# Minibinder substitutions against a Rhizoctonia solani lectin domain protein

The target is the ricin B lectin domain-containing protein from Rhizoctonia solani.

Target sequence: MKNQGSPKDYTYILRYAKEVNGQSCATRAGPDRPIELQPRVPELVDLQGWVVHRRSDDQHYQVLDPTTYSGNQYGLSASCDPGLQESVVLGSKPSEFRFIPEKEKTQYIICLSGPTTGVYKCLDVLNNQLVIQLFPEGHLWDDLPRWYLDPIAGLSVSGSKMY

Starting minibinder: MEPHERPDSPEQVLSVFIELQREYAKFIARLIREGSSREEIEEAADRAIEYAEYLLKRLRRALEEQ

Predicted structure:
């Protein structure tokens, strides 16, 4: 298995595809606090790396903080049945998402996993904070919120931190 | 593209309409209670209207295809 270069298999910058005043990267603000958009700058890099972890299949991913917390794994968290524009926090019970690829897998629509109800519950942005937004399936597909997963080069040239 | 594009059942479309309109009503009620600006409330209402129009047209098409 040659996809192992470090303890973390995949580390990405999670970048909103529509910039808001140069602030596009999902950035941690501490445990149980809303995730914020911030610029991609060196002083924030330790707060902007995310591990996209496949749980059981390609419909159930967690987006995790790579740092170790005492006994807990933190990641993007919302409630099981979020209300409209509910905040996404750095929580100890990370939600599961599905990643819907767009534009030849350069962008993703990122939605909470779960039974199809005809409503997408998508990771979006409000006031520079990550929220869950609700969209009816099939309506204005091109307007759904999209994200890039920008790999962070871990070490050497090929084979490290790639995925 | 997601979801799988299947013929709509009128009952499924109606269920989506009810869910989203209920969520928008709850959201607008919260904005009013919190004293949010007129602009914020109107934006939420405009979105609710947009989705209602889309879903009711989709319901009409589903009924025609029965």
């Amino acid at each position: 298995m040659k996809n192992q270069g470090s303890p973390k298999d995949y580390t990405y910058i999670l970048r909103y595809a529509k910039e808001v005043n140069g602030q596009s990267c999902a950035t941690r603000a501490g445990p149980d606090r809303p995730i914020e958009l911030q610029p991609r700058v060196p002083e924030l890099v330790d707060l902007q790396g995310w591990v996209v972890h496949r749980r059981s299949d390609d419909q159930h991913y967690q987006v995790l903080d790579p740092t170790t917390y005492s006994g807990n794994q933190y990641g993007l968290s919302a409630s099981c049945d979020p209300g409209l524009q509910e905040s996404v926090v750095l929580g100890s019970k990370p939600s599961e998402f599905r990643f819907i690829p767009e534009k030849e897998k350069t962008q993703y629509i990122i939605c909470l996993s779960g039974p199809t109800t005809g409503v997408y519950k998508c990771l979006d942005v409000l006031n520079n904070q990550l929220v869950i937004q609700l969209f009816p399936e099939g309506h204005l597909w091109d307007d759904l919120p999209r994200w890039y997963l920008d790999p962070i080069a871990g070490l050497s040239v090929s084979g490290s931190k790639m995925y | 593209m997601e979801p799988h594009e299947r013929p709509d059942s009128p009952e499924q479309v109606l269920s989506v309409f009810i869910e989203l309109q209920r969520e928008y009503a709850k959201f607008i009620a919260r904005l009013i209670r919190e004293g949010s600006s007129r602009e914020e409330i109107e934006e939420a209402a405009d979105r609710a209207i947009e989705y209602a129009e889309y879903l009711l047209k989709r319901l009409r098409r589903a009924l025609e295809e029965q």

Every structure and change in binding described here is the prediction of a computational model, not an experimental observation.

## Position 27 and the target's L84 loop

What does F27L do in the binder's first helix? It brings a large predicted gain. Both side chains rest against the target's L84 and Q85, so the contacts alone don't explain the difference, though the smaller leucine may fit this loop more comfortably than a rigid ring. The F27L variant becomes the template, the best design so far, from which new variants are made and against which they are judged.

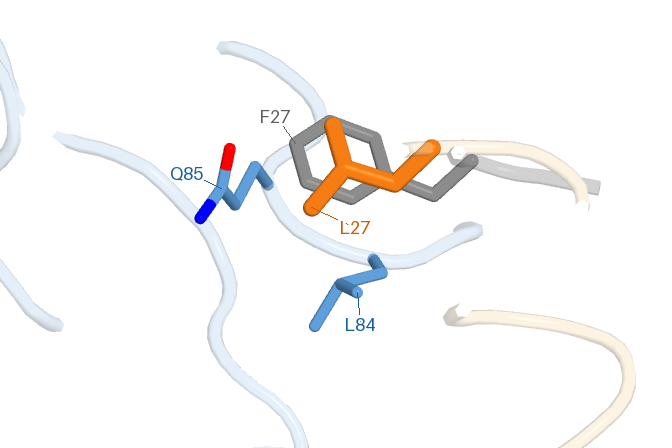
F27L is shown beside target L84 and Q85, with the old side chain in gray, the new one in orange and target residues in blue. These views use one predicted model apiece and draw its polar contacts as dashes; the text follows the consensus of the predictions, so the two can differ.

How does L27N fare at the same spot? The predicted effect is strongly negative, and leucine stays. Where L27 meets target L84 and Q85, asparagine leaves the binder with no reliable placement. It is close to leucine in size, which suggests that its polar amide is a poor partner for the target's nonpolar L84.

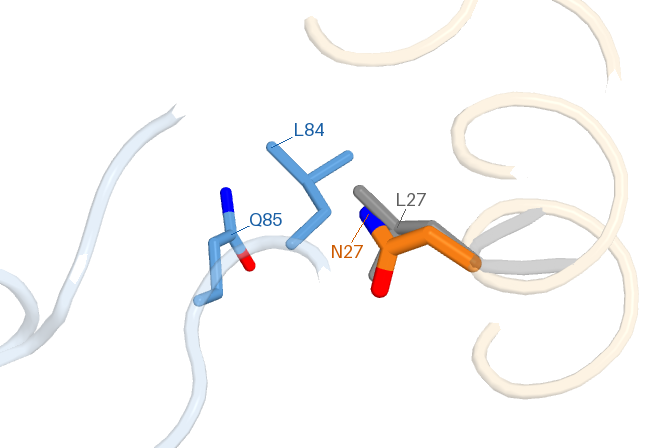
L27N is laid onto the earlier design's pose, next to target L84 and Q85.

## The N-terminal loop and helix 1

What happens with E2L, in the binder's N-terminal loop? The predicted effect is neutral, so the template is unchanged. E2 lies against target W141, whereas leucine finds no lasting partner. That contact seems to count for little in this template.

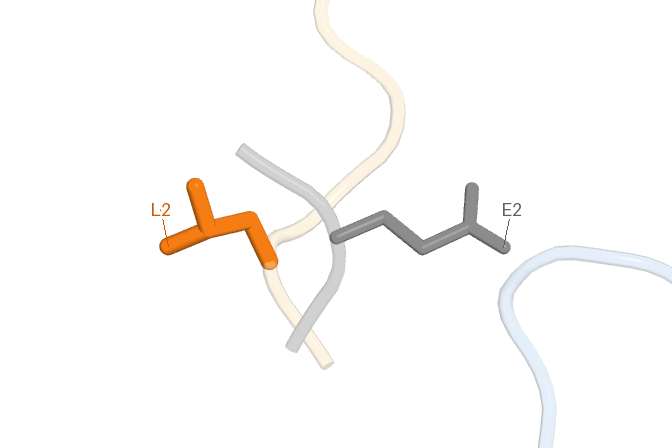
E2L is shown with the old binder laid onto the new pose and no target residue near enough to draw.

And V16Q, in helix 1? This is a large predicted loss. V16 sits against target G118 and V119, and with glutamine the model cannot settle on a bound arrangement. Glycine has no side chain, so this patch allows a close approach, which probably suits a short nonpolar residue better than a long polar one.

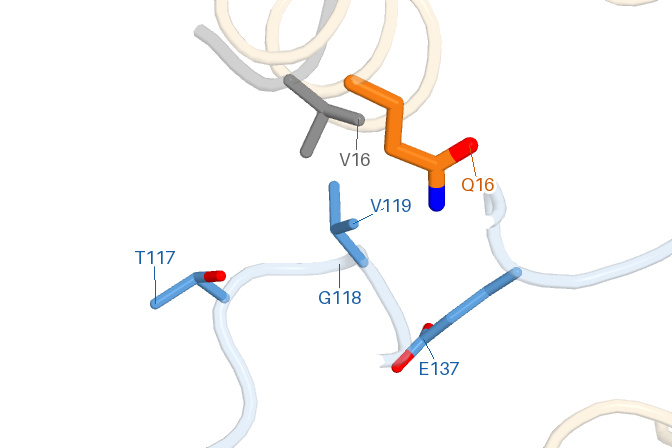
V16Q is shown with target T117, G118, V119 and E137.

What comes of E23L, two turns along? The substitution gives a large predicted loss. E23 touches target G83, L84 and L134 and hydrogen bonds to the backbone of L84, while the leucine variant has no dependable docking. Despite the nonpolar neighbours, this position appears to need a hydrogen bond that leucine's side chain cannot make.

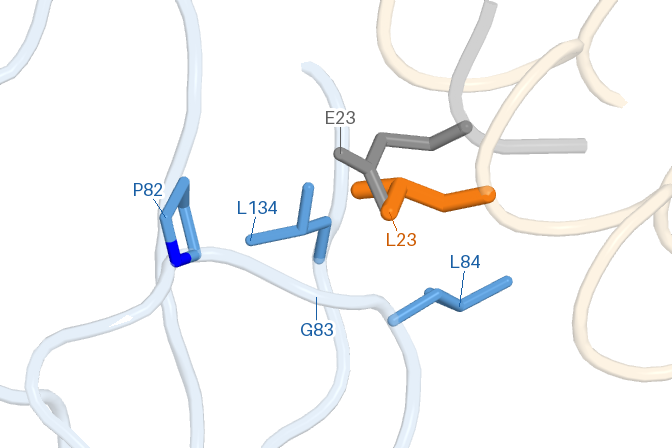
E23L is shown among target P82, G83, L84 and L134.

Does E5D, which shortens an acidic side chain in the binder's loop, make a difference? Predicted binding is about the same, and E5 is retained. Neither residue keeps up a contact with the target, and the charge is preserved.

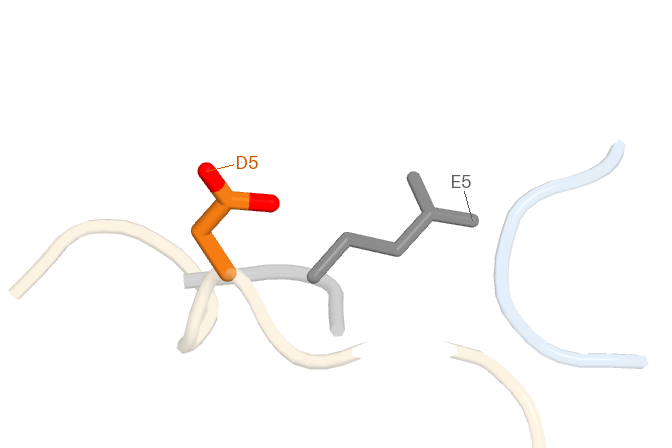
E5D is shown with the old binder laid onto the new pose and no target residue within drawing range.

## Both helices and the first residue

What does Y54N do in the binder's second helix? Its predicted effect is strongly negative. Y54 lies along target P136, G138 and H139 and hydrogen bonds to the backbone of E137 and G138. With asparagine, the binder's position becomes uncertain. The shorter side chain probably can neither cover this loop nor reach the same backbone atoms.

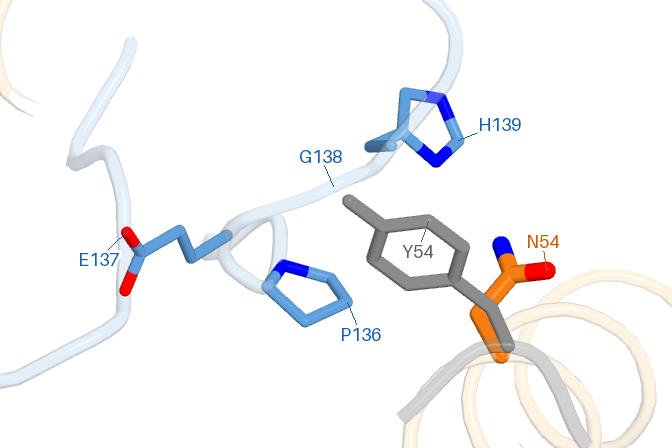
Y54N is shown against target P136, E137, G138 and H139.

How about M1D, at the very start of the binder? There is no appreciable predicted change, and the template keeps methionine. M1 leans on target W141 and aspartate has no persistent contact, so this interaction looks dispensable here.

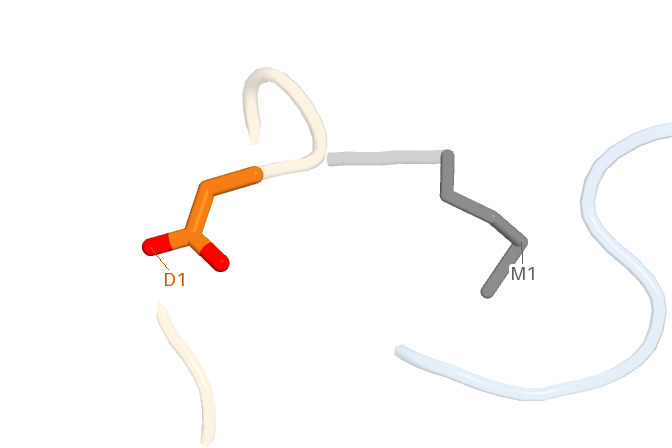
M1D is shown with the old binder laid onto the new pose and no target residue close enough to include.

What follows from L20Y, back in helix 1? A large predicted loss follows. L20 nestles among target V119, L134 and P136, but no convincing complex emerges with tyrosine. Those residues form a nonpolar patch that likely has too little room for a ring tipped with a hydroxyl.

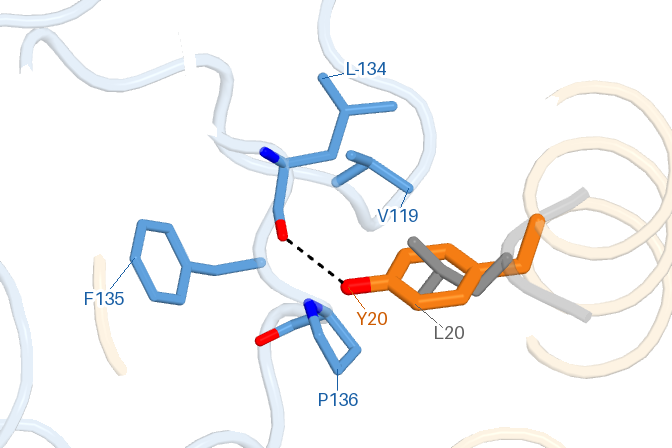
L20Y is shown with target V119, L134, F135 and P136.

How does helix 2 respond to E50W? The predicted effect is sharply negative. E50 both touches and hydrogen bonds to target H139, whereas the tryptophan variant cannot be placed with confidence. Trading a carboxylate for a bulky ring plausibly deprives the histidine of a well-matched polar partner.

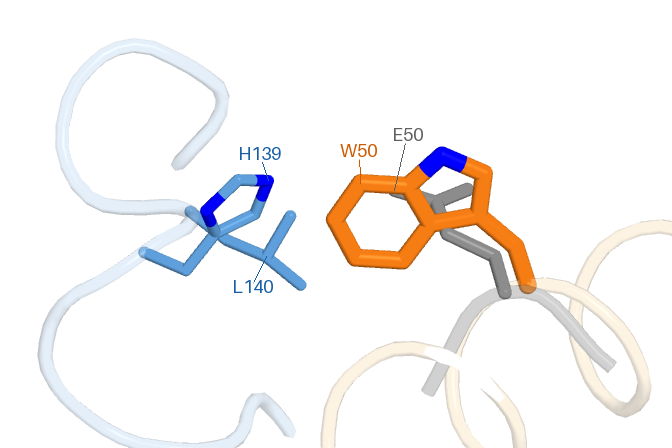
E50W is shown beside target H139 and L140.

What if L27K puts a positive charge in helix 1? The result is a large predicted loss. Leucine's contacts with target L84 and Q85 give way to an unresolved binding mode. Taken with asparagine and phenylalanine, this suggests that the position favors a side chain that is both nonpolar and moderate in size.

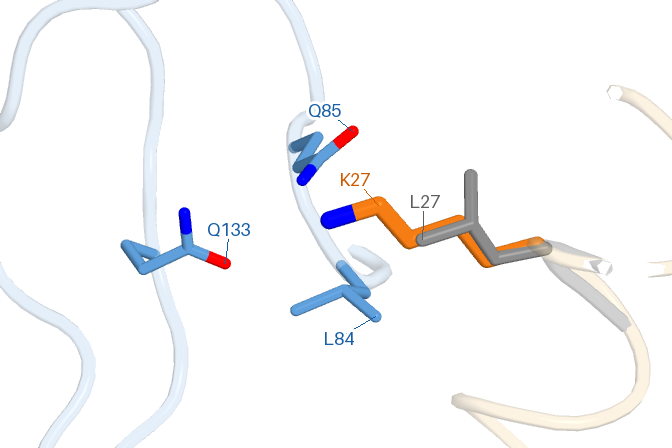
L27K is laid onto the earlier design's pose, near target L84, Q85 and Q133.

Where does E50Y lead? It leads to a large predicted loss. Tyrosine gives up glutamate's hydrogen bond to target H139 and rests on target W141 instead. The binder's Y51 picks up target F135 and a hydrogen bond to D143 but leaves H139. Its Y54 reaches target W141 but drops the bond to the E137 backbone, and its L20 parts from target V119. The new contacts apparently do not repay the old ones, and both aromatic substitutions point to the value of pairing E50 with the histidine.

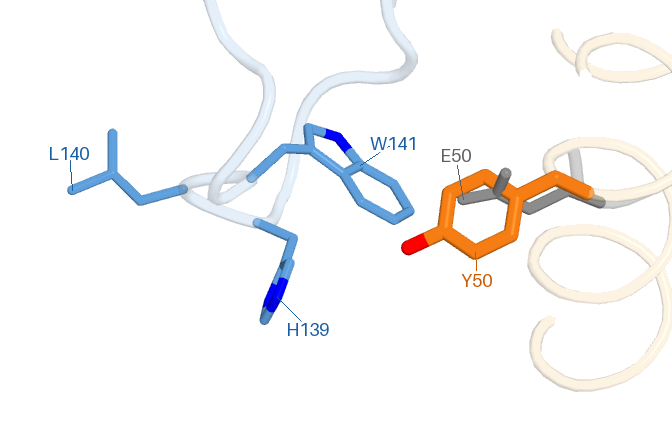
E50Y is shown with target H139, L140 and W141.

What about Y51W, one residue over? Here the predicted effect is strongly negative. Y51 fits against target P136 and H139, and with tryptophan the model finds no trustworthy fit. Being aromatic seems insufficient, perhaps because the wider double ring crowds the loop.

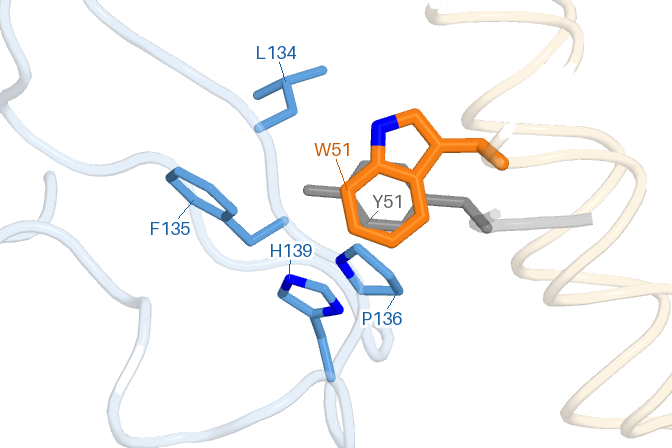
Y51W is shown next to target L134, F135, P136 and H139.

## The N-terminal loop and position 24

What does H4E do in the binder's loop? It yields a predicted gain and joins F27L in the template. Neither histidine nor glutamate holds a target contact, but their neighbours acquire some. The backbone of M1 hydrogen bonds to target E102, E2 bonds to the backbone of target G138, and P3 meets target I100. The benefit is probably indirect, arising from a shift in how the loop lies.

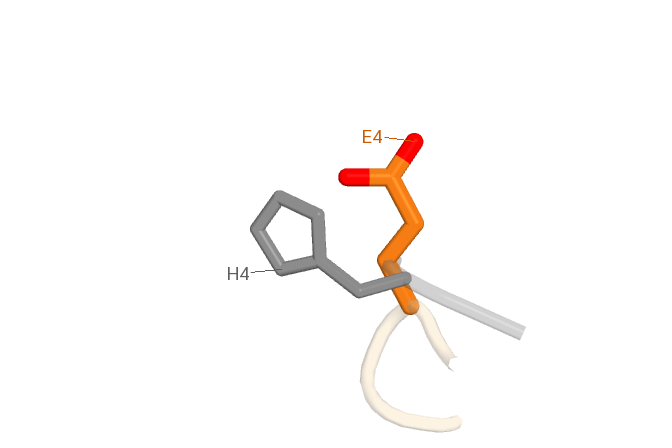
H4E is shown with no target residue close enough to draw.

How does this template take M1W? The predicted effect is negative. Tryptophan lies against target R98, I100 and Y120, but the bond from the binder's backbone to target E102 disappears. The binder's E2 also loses its packing and hydrogen bond with target Y120, along with its bond to the G138 backbone. The large ring may be displacing its neighbour.

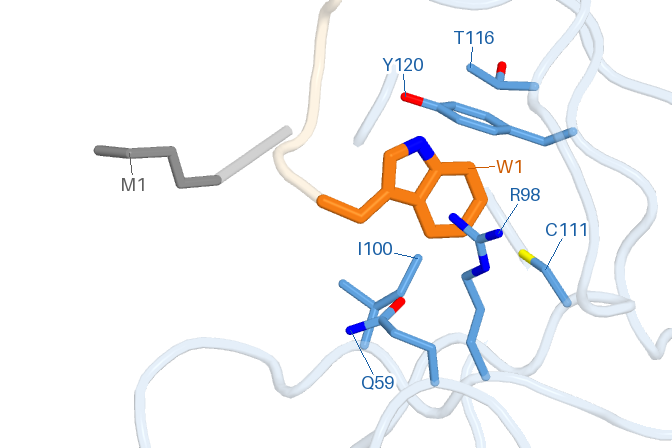
M1W is shown with the old binder laid onto the new pose, among target residues including R98, I100 and Y120.

What happens when Y24A trims a side chain in helix 1? The model predicts a large loss. Y24 presses against target L84, which alanine only grazes, and the binder's E23 loses its hydrogen bond to the L84 backbone. The ring may both cover the leucine and steady the polar contact beside it.

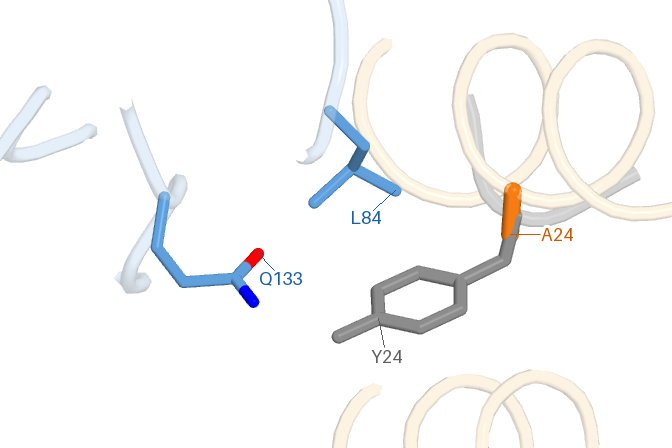
Y24A is shown with target L84 and Q133.

And Y24R, with a long, charged side chain? This too is a large predicted loss. Tyrosine's contact with target L84 is replaced by a complex with no well-defined arrangement. Since neither alanine nor arginine stands in for it, a broad, uncharged surface is probably what suits L84.

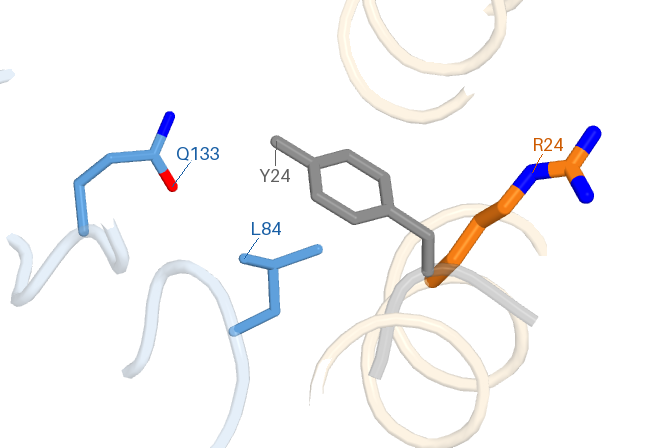
Y24R is shown beside target L84 and Q133.

What is the effect of P3W in the binder's loop? It is predicted to be negative, so proline stays. P3 touches target I100 and W141, while tryptophan moves to target E137 and G138. As with M1W, the binder's E2 loses its hold on target Y120 and the G138 backbone. Proline's compact, rigid ring may help keep E2 in position.

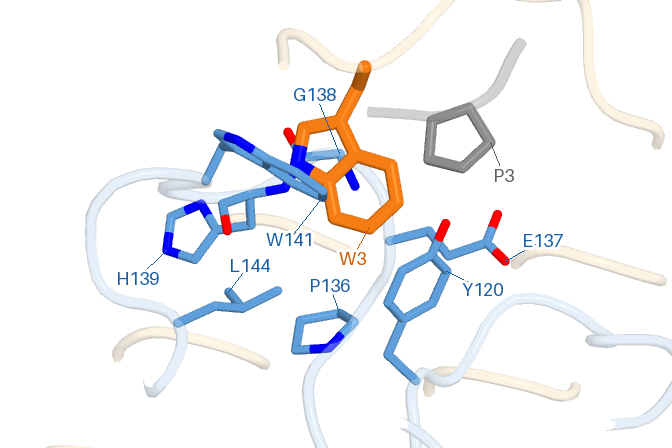
P3W is shown with the old binder laid onto the new pose, near target residues including Y120, E137, G138 and W141.

## The whole interface

The best design in the series is F27L/H4E, which shows a large predicted gain over the start and has a confidently modelled interface.

Final sequence: MEPEERPDSPEQVLSVFIELQREYAKLIARLIREGSSREEIEEAADRAIEYAEYLLKRLRRALEEQ

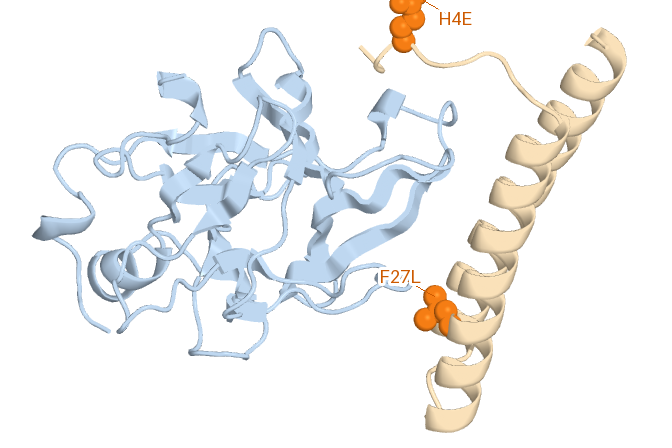
The whole final complex is shown with the target in pale blue, the binder in pale orange and the F27L/H4E side chains as orange spheres.

The predictions favor a binder whose two helices carry the interface. On helix 1, that means a small nonpolar V16 against target G118 and V119, and an aliphatic L20 among target V119, L134 and P136. Around the target's L84, it means E23 for a backbone hydrogen bond, Y24 for a broad ring and L27 for a medium-sized nonpolar contact.

On helix 2, the favored residues follow the target from P136 to H139. E50 hydrogen bonds to the histidine, Y51 and Y54 cover the proline and histidine, and Y54 also bonds to the backbone. The binder's L55 touches target P136 and its R58 bonds to the backbone of target E137, though neither is varied here.

The binder's N-terminal loop tolerates E2L, E5D and M1D while H4 is present, but does best with E4, alongside M1, E2 and P3. With E4 in place, the predictions argue against tryptophan at binder positions 1 and 3. In the helices, they argue against polar or charged replacements for nonpolar contacts, bulky aromatics at 20, 27 and 50, a wider ring at 51, shortened side chains at 24 and 54, and giving up the hydrogen bonds of E23 or E50 for more hydrophobic surface.